Mutating a nanobody against an actinomycete SRPBCC protein

The target is an SRPBCC domain-containing protein from Actinomycetes, and the sequence here may be just one domain of it. The site in question combines two helical stretches, far apart in sequence, with neighboring loops and a little strand.

Target sequence: MDSLGQTPTDTTGLTRDAGWEIGVRSTVPYPAAVVWELLTSTDGLALWLGTPVDGALPTDRGEGFVLDGGASGEIRSYHPGYRIRLTLQDAGGPDSTIQLTLDDRDDRTGIGFHQERLPDAAARDRQRTHWKHVTDQIATALDTTTSAD

The binder is a 126-residue nanobody (VHH), which starts as: QVQLQESGGGLVQAGGSLTLSCAVSGLTSRLVQMGWFRQAPGKEREFVAAIGLLFGVTYYTDSVKGRFTISRDNAKNTVFLQMNSLKPEDTAVYYCAAPNPKYAYLYDRDEAYDYWGQGTQVTVSS

Predicted structure:
Amino acid sequence: MDSLGQTPTDTTGLTRDAGWEIGVRSTVPYPAAVVWELLTSTDGLALWLGTPVDGALPTDRGEGFVLDGGASGEIRSYHPGYRIRLTLQDAGGPDSTIQLTLDDRDDRTGIGFHQERLPDAAARDRQRTHWKHVTDQIATALDTTTSAD
Amino acid sequence: QVQLQESGGGLVQAGGSLTLSCAVSGLTSRLVQMGWFRQAPGKEREFVAAIGLLFGVTYYTDSVKGRFTISRDNAKNTVFLQMNSLKPEDTAVYYCAAPNPKYAYLYDRDEAYDYWGQGTQVTVSS
């Protein structure tokens, strides 16, 4: 499923157990280890999640974290090089579950962001646009850093 | 191929400091990470620290956190391990290593590392 665009049906992304959800995927011409290093660095976290007040994202299931600005969350699973699944709660907003997945294809990597428990189709559409923007920023950061070397 | 050469080892009193260096030569443009491992007499080789070469993300084993600092100078193709507050249990042969890029996220697993230096002895006297 290429999730770069909105589907024509109103029920796309609805599941019985997770509420509204959205996935966005992009492929970058970099190995998974390089992409993982970016996405778990301070600068990379700022692109897709936020800046942890402790300087780094915790890596064990059940550990909590707080981001600059007051958002907070909990690690639900952490598999280096493959997947991070976490909850995220903004001040005053509903809980959300975010999953980052890397699909290792040797010299290229598929990057997937999946978000669940969105309240409605409009929220899903806003998050689709958000994750498309995030994946573009990640690609730019990778190009900028590896080209400077 | 990649070649790794450690230096900076020696004898130091407990509480002292040493800086280890790892000079990297060969096809370095394919390197994404460097690690330090150590092996004490009669023990298995264990992970000490690692650093990502593109974004600088660092990793440490628990027993060295706050005492050891890994760093890099990409212009000189050199990785450093600054070891402070040394203890007798830090006595070991220290190896620098580089992983196969495909497995670099397994930063603390020695089987992920394809290239190894010859090792440098660090001895901490009490």
């Amino acid at each position: 499923m290429d999730s770069l665009g909105q589907t024509p049906t109103d029920t796309t992304g609805l599941t019985r157990d997770a509420g509204w959800e959205i996935g966005v995927r992009s492929t970058v011409p970099y190995p998974a280890a390089v992409v993982w290093e970016l996405l778990t660095s301070t600068d990379g976290l700022a692109l897709w999640l936020g800046t942890p007040v402790d300087g780094a994202l915790p890596t064990d299931r059940g550990e909590g974290f707080v981001l600059d600005g007051g958002a907070s969350g909990e690690i639900r699973s952490y598999h280096p090089g493959y997947r991070i699944r976490l909850t995220l709660q903004d001040a005053g907003g509903p809980d959300s579950t975010i999953q980052l997945t890397l699909d290792d294809r040797d010299d290229r990597t598929g990057i997937g962001f999946h978000q669940e428990r969105l309240p409605d189709a409009a929220a899903r559409d806003r998050q689709r646009t958000h994750w498309k923007h995030v994946t573009d920023q990640i690609a730019t950061a990778l190009d900028t850093t590896t080209s400077a070397d | 191929q990649v070649q790794l050469q450690e230096s900076g080892g020696g004898l130091v009193q407990a509480g002292g400091s040493l800086t280890l260096s790892c000079a990297v030569s060969g096809l370095t443009s394919r390197l994404v990470q460097m690690g330090w491992f150590r092996q004490a007499p009669g023990k298995e080789r264990e992970f000490v620290a690692a650093i990502g070469l593109l974004f600088g993300v660092t990793y440490y084993t628990d027993s060295v956190k706050g005492r050891f600092t890994i760093s890099r100078d990409n212009a000189k193709n050199t990785v450093f391990l600054q070891m402070n507050s040394l203890k007798p249990e830090d006595t070991a042969v220290y190896y620098c290593a580089a992983p196969n890029p495909k497995y670099a996220y397994l930063y603390d697993r020695d089987e992920a590392y394809d290239y190894w230096g010859q090792g440098t002895q660090v001895t901490v006297s009490s």

All structures and outcomes below come from computational prediction and assessment of the interface, not from measurement. Numbering is sequential along each chain and follows no antibody scheme. Each trial is compared with the parent, meaning the best design so far. At first that is the starting nanobody, which cannot be placed on the target with confidence.

Trial 1 makes V57→R in CDR2, and predicted affinity decreases. A small, branched hydrophobic side chain becomes a long, positively charged one. Neither version has a reliable pose, so the loss cannot be traced to any contact, and valine stays.

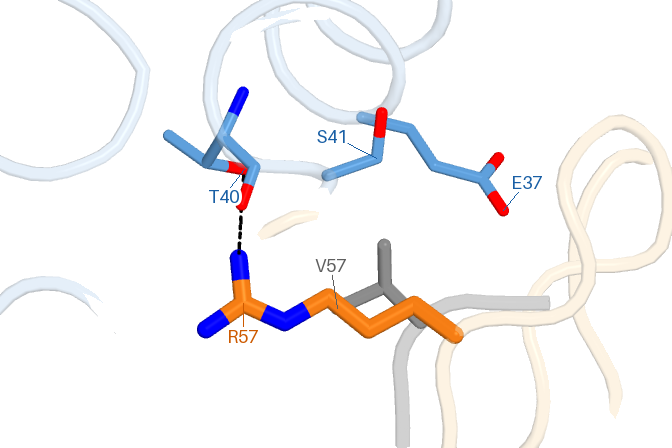
Close-up of V57→R, with the old side chain in gray, the new one in orange, and target residues E37, T40 and S41 in blue. These views use one predicted model apiece and draw its polar contacts as dashes; the discussion ignores those that don't recur across predictions.

Trial 2, K102→Y/Y105→R, underperforms in silico. In effect, a positive charge and an aromatic ring trade places within CDR3. The binding geometry is uncertain before and after, and the effects of the two mutations cannot be separated. Both are dropped.

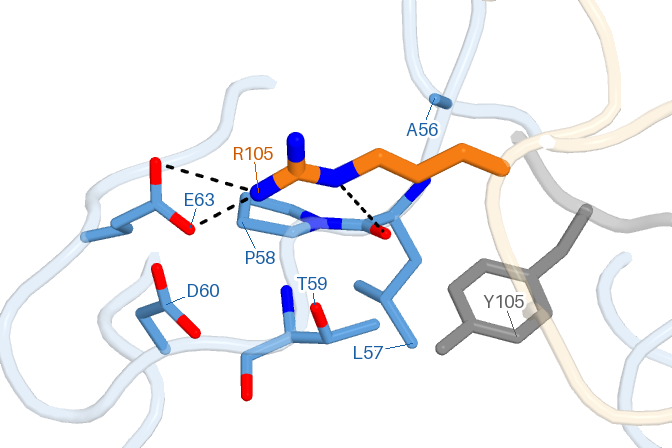
Y105→R, with the old binder laid onto the new pose, near target residues A56, L57, P58, T59, D60 and E63.

Trial 3 puts E111→K into CDR3 and is predicted to be roughly neutral. A charge reversal might be expected to matter beside a charged patch of the target, but neither design settles into a position that would show what this residue faces. The parent is unchanged.

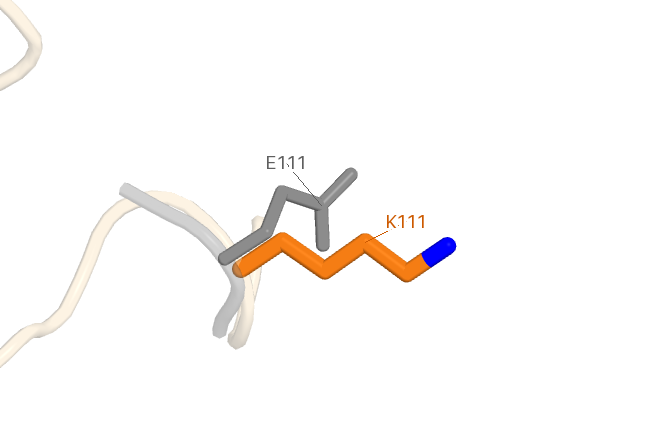
E111→K, with no target residue close enough to be drawn.

In trial 4, G52→A gives a predicted loss. Adding a methyl group to this CDR2 glycine takes up room and narrows the backbone's choice of conformations. Either could disturb the loop, though without a trustworthy complex that is only a guess. Glycine is retained.

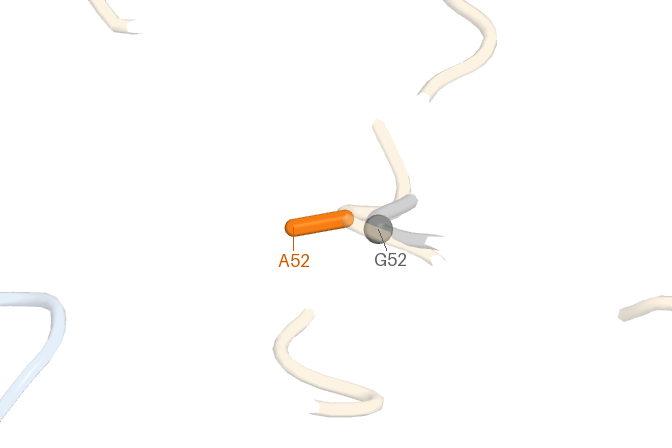
G52→A, with the old binder laid onto the new pose and no target residue near enough to show.

Trial 5 tries V57→I, and the result is expected to be a weaker binder. Isoleucine keeps valine's branching and hydrophobicity while adding a carbon. Since arginine also fares worse here, the position may have little room for anything larger, but the pose is too uncertain to confirm it. V57 stays.

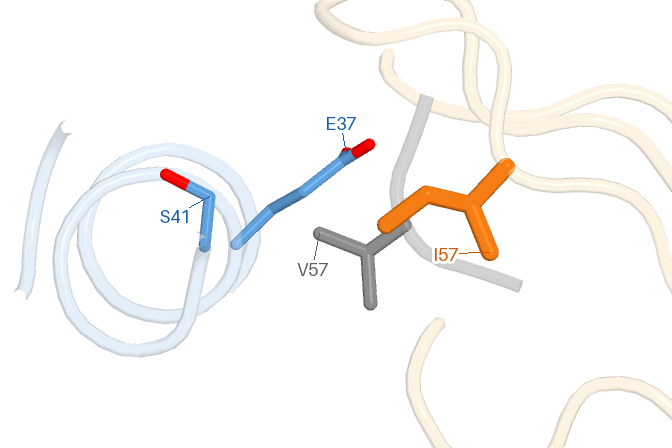
V57→I beside target residues E37 and S41.

Trial 6, L53→S, is predicted to be deleterious. It replaces a hydrophobic CDR2 side chain with a small polar one. There are no dependable contacts to explain the result, and the starting design remains the parent.

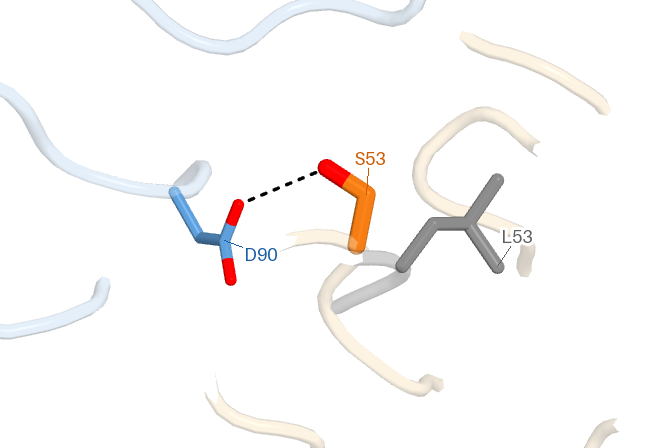
L53→S, with the old binder laid onto the new pose, near target residue D90.

Trial 7 makes P99→A in CDR3, and predicted affinity increases sharply. The nanobody now takes up a well-defined position, yet A99 has no consistent contact with the target, so the effect is probably indirect. Proline restricts the backbone and lacks an amide hydrogen, and alanine may let CDR3 adopt a shape that presents other residues better. This design becomes the parent.

In its modelled complex, the binder's F55, G56 and V57 hydrogen bond through their backbone to target E37, while the binder's L54 and F55 side chains lie against the target's helical surface. From CDR3, P101 meets target P31, and Y105 rests against target W36, P80, G81 and Y82.

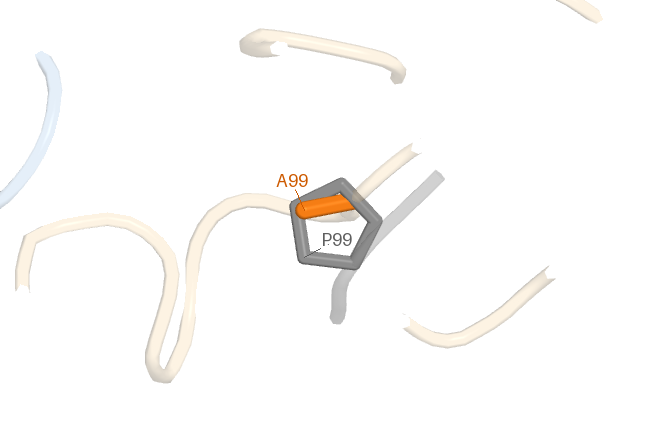
P99→A, with no target residue within drawing distance.

Trial 8 tests Y59→S in CDR2 and brings a predicted loss. The tyrosine only grazes target T40, and serine makes no lasting contact at all. The backbone hydrogen bond from binder V57 to target E37 also disappears, which suggests that the ring helps position the nearby stretch of CDR2 despite its marginal direct contact. Y59 is kept.

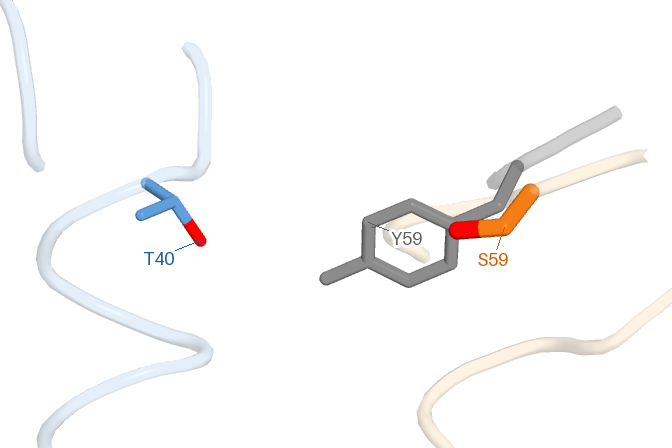
Y59→S beside target residue T40.

With V32→K in CDR1, trial 9 underperforms the parent in silico. Both side chains brush target V34 and E37, so the visible differences lie elsewhere. Binder V57 loses its backbone hydrogen bond to target E37, binder P101 comes off target P31, and binder D62 ends up near target D60, a like charge. The long lysine may shift the whole nanobody, and it forms no salt bridge with E37 in return. The mutation is discarded.

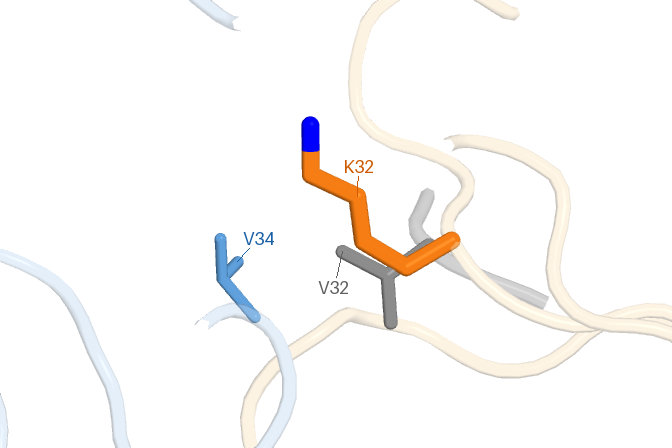
V32→K beside target residue V34.

Trial 10 is F55→L in CDR2, and it is predicted to be strongly deleterious. In the parent, F55 hydrogen bonds through its backbone to target E37 and presses against target E37, L38 and T145, spanning both helical stretches. With leucine, the nanobody can no longer be placed reliably. Hydrophobicity alone seems insufficient, and the reach and flat face of the ring are probably what suit this spot. F55 stays.

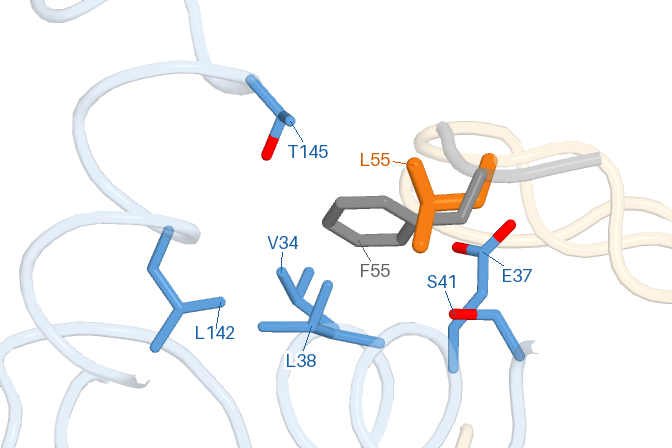
F55→L among target residues V34, E37, L38, S41, L142 and T145.

In trial 11, G56→T lowers predicted affinity. The backbone hydrogen bond from this CDR2 position to target E37 is present with either residue, so the contacts do not explain the loss. One possibility is that threonine, which branches right next to the backbone, fits the local loop conformation poorly. It is not carried forward.

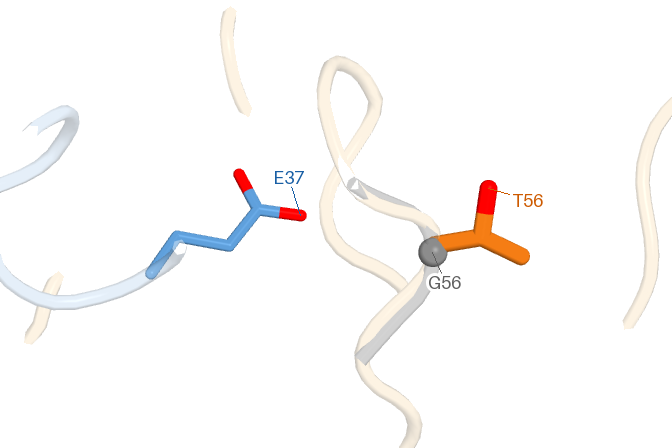
G56→T beside target residue E37.

Trial 12 combines Q33→M/A99→P, for a large predicted loss. Neither Q33 in CDR1 nor A99 in CDR3 touches the target consistently in the parent, yet the defined pose vanishes. The return of proline is the likely cause, given what removing it alone does in trial 7, although the methionine's own effect is not isolated. The parent keeps Q33 and A99.

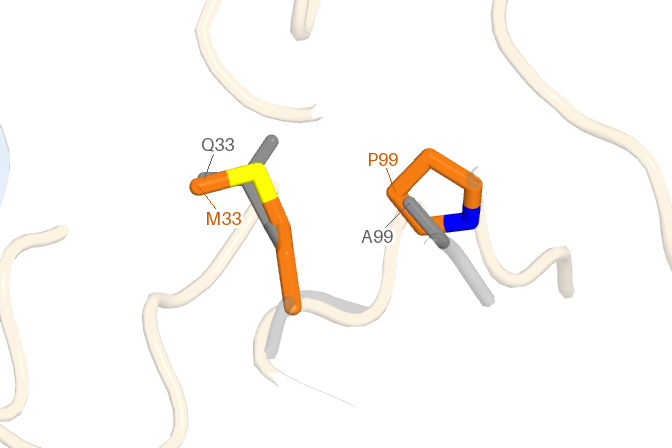
Q33→M/A99→P, with no target residue close enough to appear.

Trial 13, P101→M in CDR3, is expected to give a weaker binder. Methionine still lies against target P31, as proline does, but the backbone hydrogen bond between binder V57 and target E37 is lost. A compact, rigid ring here may help seat the nanobody so that CDR2 lines up. P101 is retained, a reminder that two prolines in one loop can play very different roles.

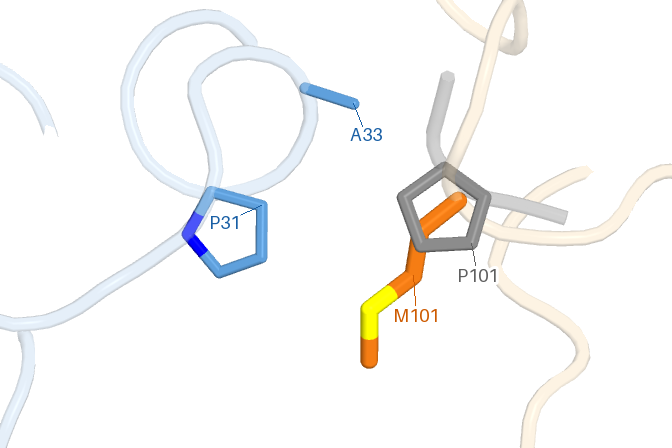
P101→M near target residues P31 and A33.

Trial 14 introduces L54→F in CDR2 and yields a predicted gain. Leucine rests on target V34, and phenylalanine keeps that contact while extending to target T146. Binder V32 also closes up against target V34, and binder F55 now reaches target L142. The larger side chain appears to encourage a snugger fit across both helical stretches. The new parent carries L54→F/P99→A.

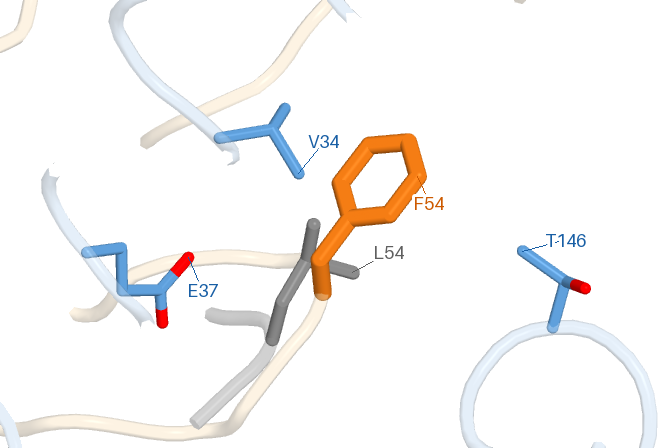
L54→F near target residues V34, E37 and T146.

Trial 15 makes F54→N, and predicted affinity is about unchanged. Asparagine stays against target V34 and gains a backbone hydrogen bond to target E37, but it gives up target T146, and binder V32 loses its close fit against V34. The added polar contact plausibly offsets the lost packing, so this position does not strictly need an aromatic ring. With no clear gain, F54 remains.

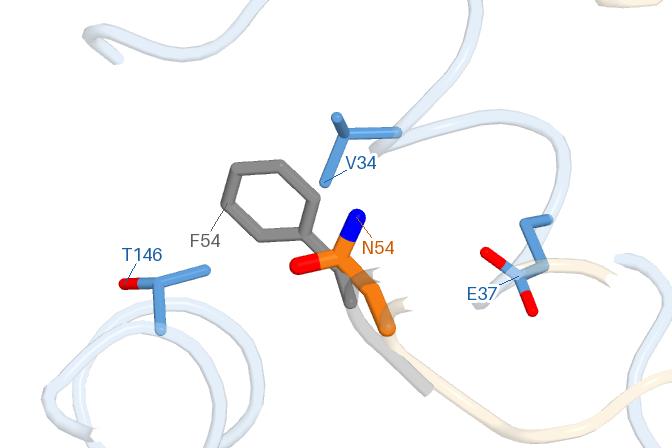
F54→N with target residues V34, E37 and T146.

Trial 16, F55→I/Y105→F, underperforms in silico. In CDR2, isoleucine preserves the backbone hydrogen bond to target E37 and the packing against E37, L38 and T145, but it falls short of target L142. In CDR3, removing the tyrosine hydroxyl ends a hydrogen bond to target Y82, and the ring loses contact with target W36 and Y82, keeping only P80 and G81. Either mutation could account for the loss, or both may contribute. Neither is kept.

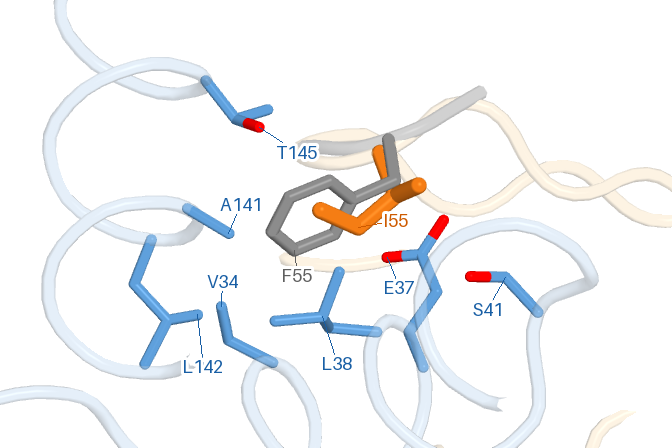
F55→I among target residues V34, E37, L38, S41, A141, L142 and T145.

Trial 17 pairs Q33→M/G56→N and is predicted to be beneficial. Binder position 33 has no persistent target contact with either side chain, and N56 makes the same backbone hydrogen bond to target E37 as glycine, so the contacts leave the gain unexplained. Asparagine adopts glycine-like backbone angles more readily than threonine does, which would fit trial 11, and methionine might improve packing within the nanobody. Neither is tested alone against a parent, so the credit belongs to the pair, and both are carried forward.

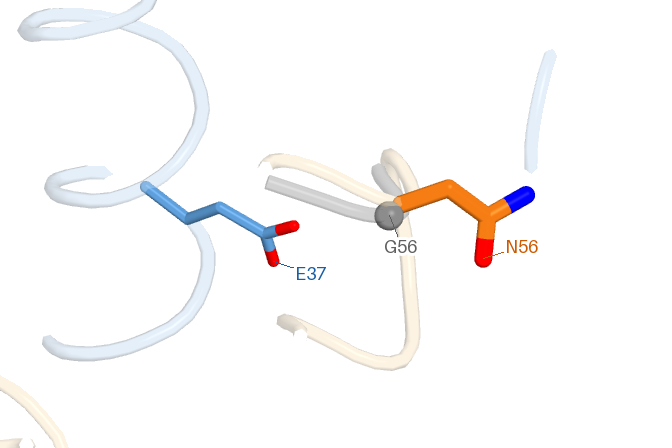
G56→N beside target residue E37.

The best design overall is the one from trial 17, which carries Q33→M/L54→F/G56→N/P99→A. Its interface is modelled with confidence, and it is expected to be a much stronger binder than the starting nanobody.

Final sequence: QVQLQESGGGLVQAGGSLTLSCAVSGLTSRLVMMGWFRQAPGKEREFVAAIGLFFNVTYYTDSVKGRFTISRDNAKNTVFLQMNSLKPEDTAVYYCAAANPKYAYLYDRDEAYDYWGQGTQVTVSS

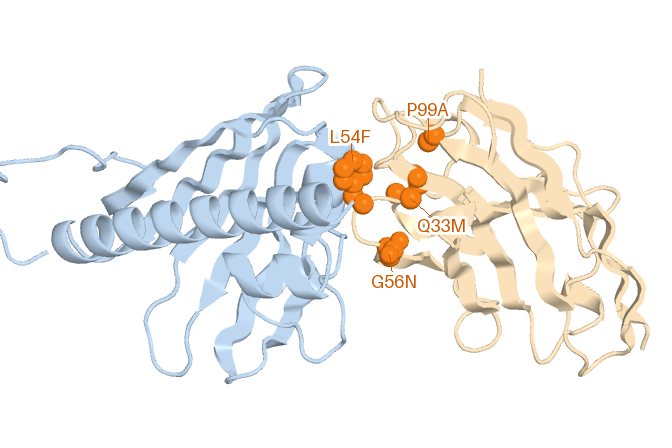
The whole final complex, with the target in pale blue, the binder in pale orange, and the side chains that differ from the start as orange spheres.

What the predictions favor against this target is, first, a CDR2 whose backbone engages target E37. Binder F55, N56 and V57 all hydrogen bond to it this way, and V57 also lies against target E37 and S41. Phenylalanine is the preferred residue at 55, where it covers target E37, L38, L142 and T145. Position 56 accepts glycine, or asparagine alongside M33, while valine does better at 57 than the larger residues tried in the starting design. Position 54 is more permissive, with phenylalanine and asparagine about equal and leucine behind phenylalanine. In the final model, binder F54 and V32 both rest on target V34, although the F54 contact with T146 does not persist.

Second, the predictions favor a CDR3 with alanine at 99, apparently for loop shape, and proline at 101 against target P31. Tyrosine suits position 105, offering a ring to the patch formed by target W36, P80, G81 and Y82 as well as a hydrogen bond to Y82, and binder L106 adds hydrophobic contact with target P80.

The predictions argue most strongly against proline at binder position 99 and leucine at 55. They also disfavor lysine at 32, threonine at 56, serine at 59, methionine at 101, and trimming F55 and Y105 together. Several of these losses coincide with binder V57 letting go of target E37 even though the mutation lies elsewhere, so that hydrogen bond is worth checking in any new model.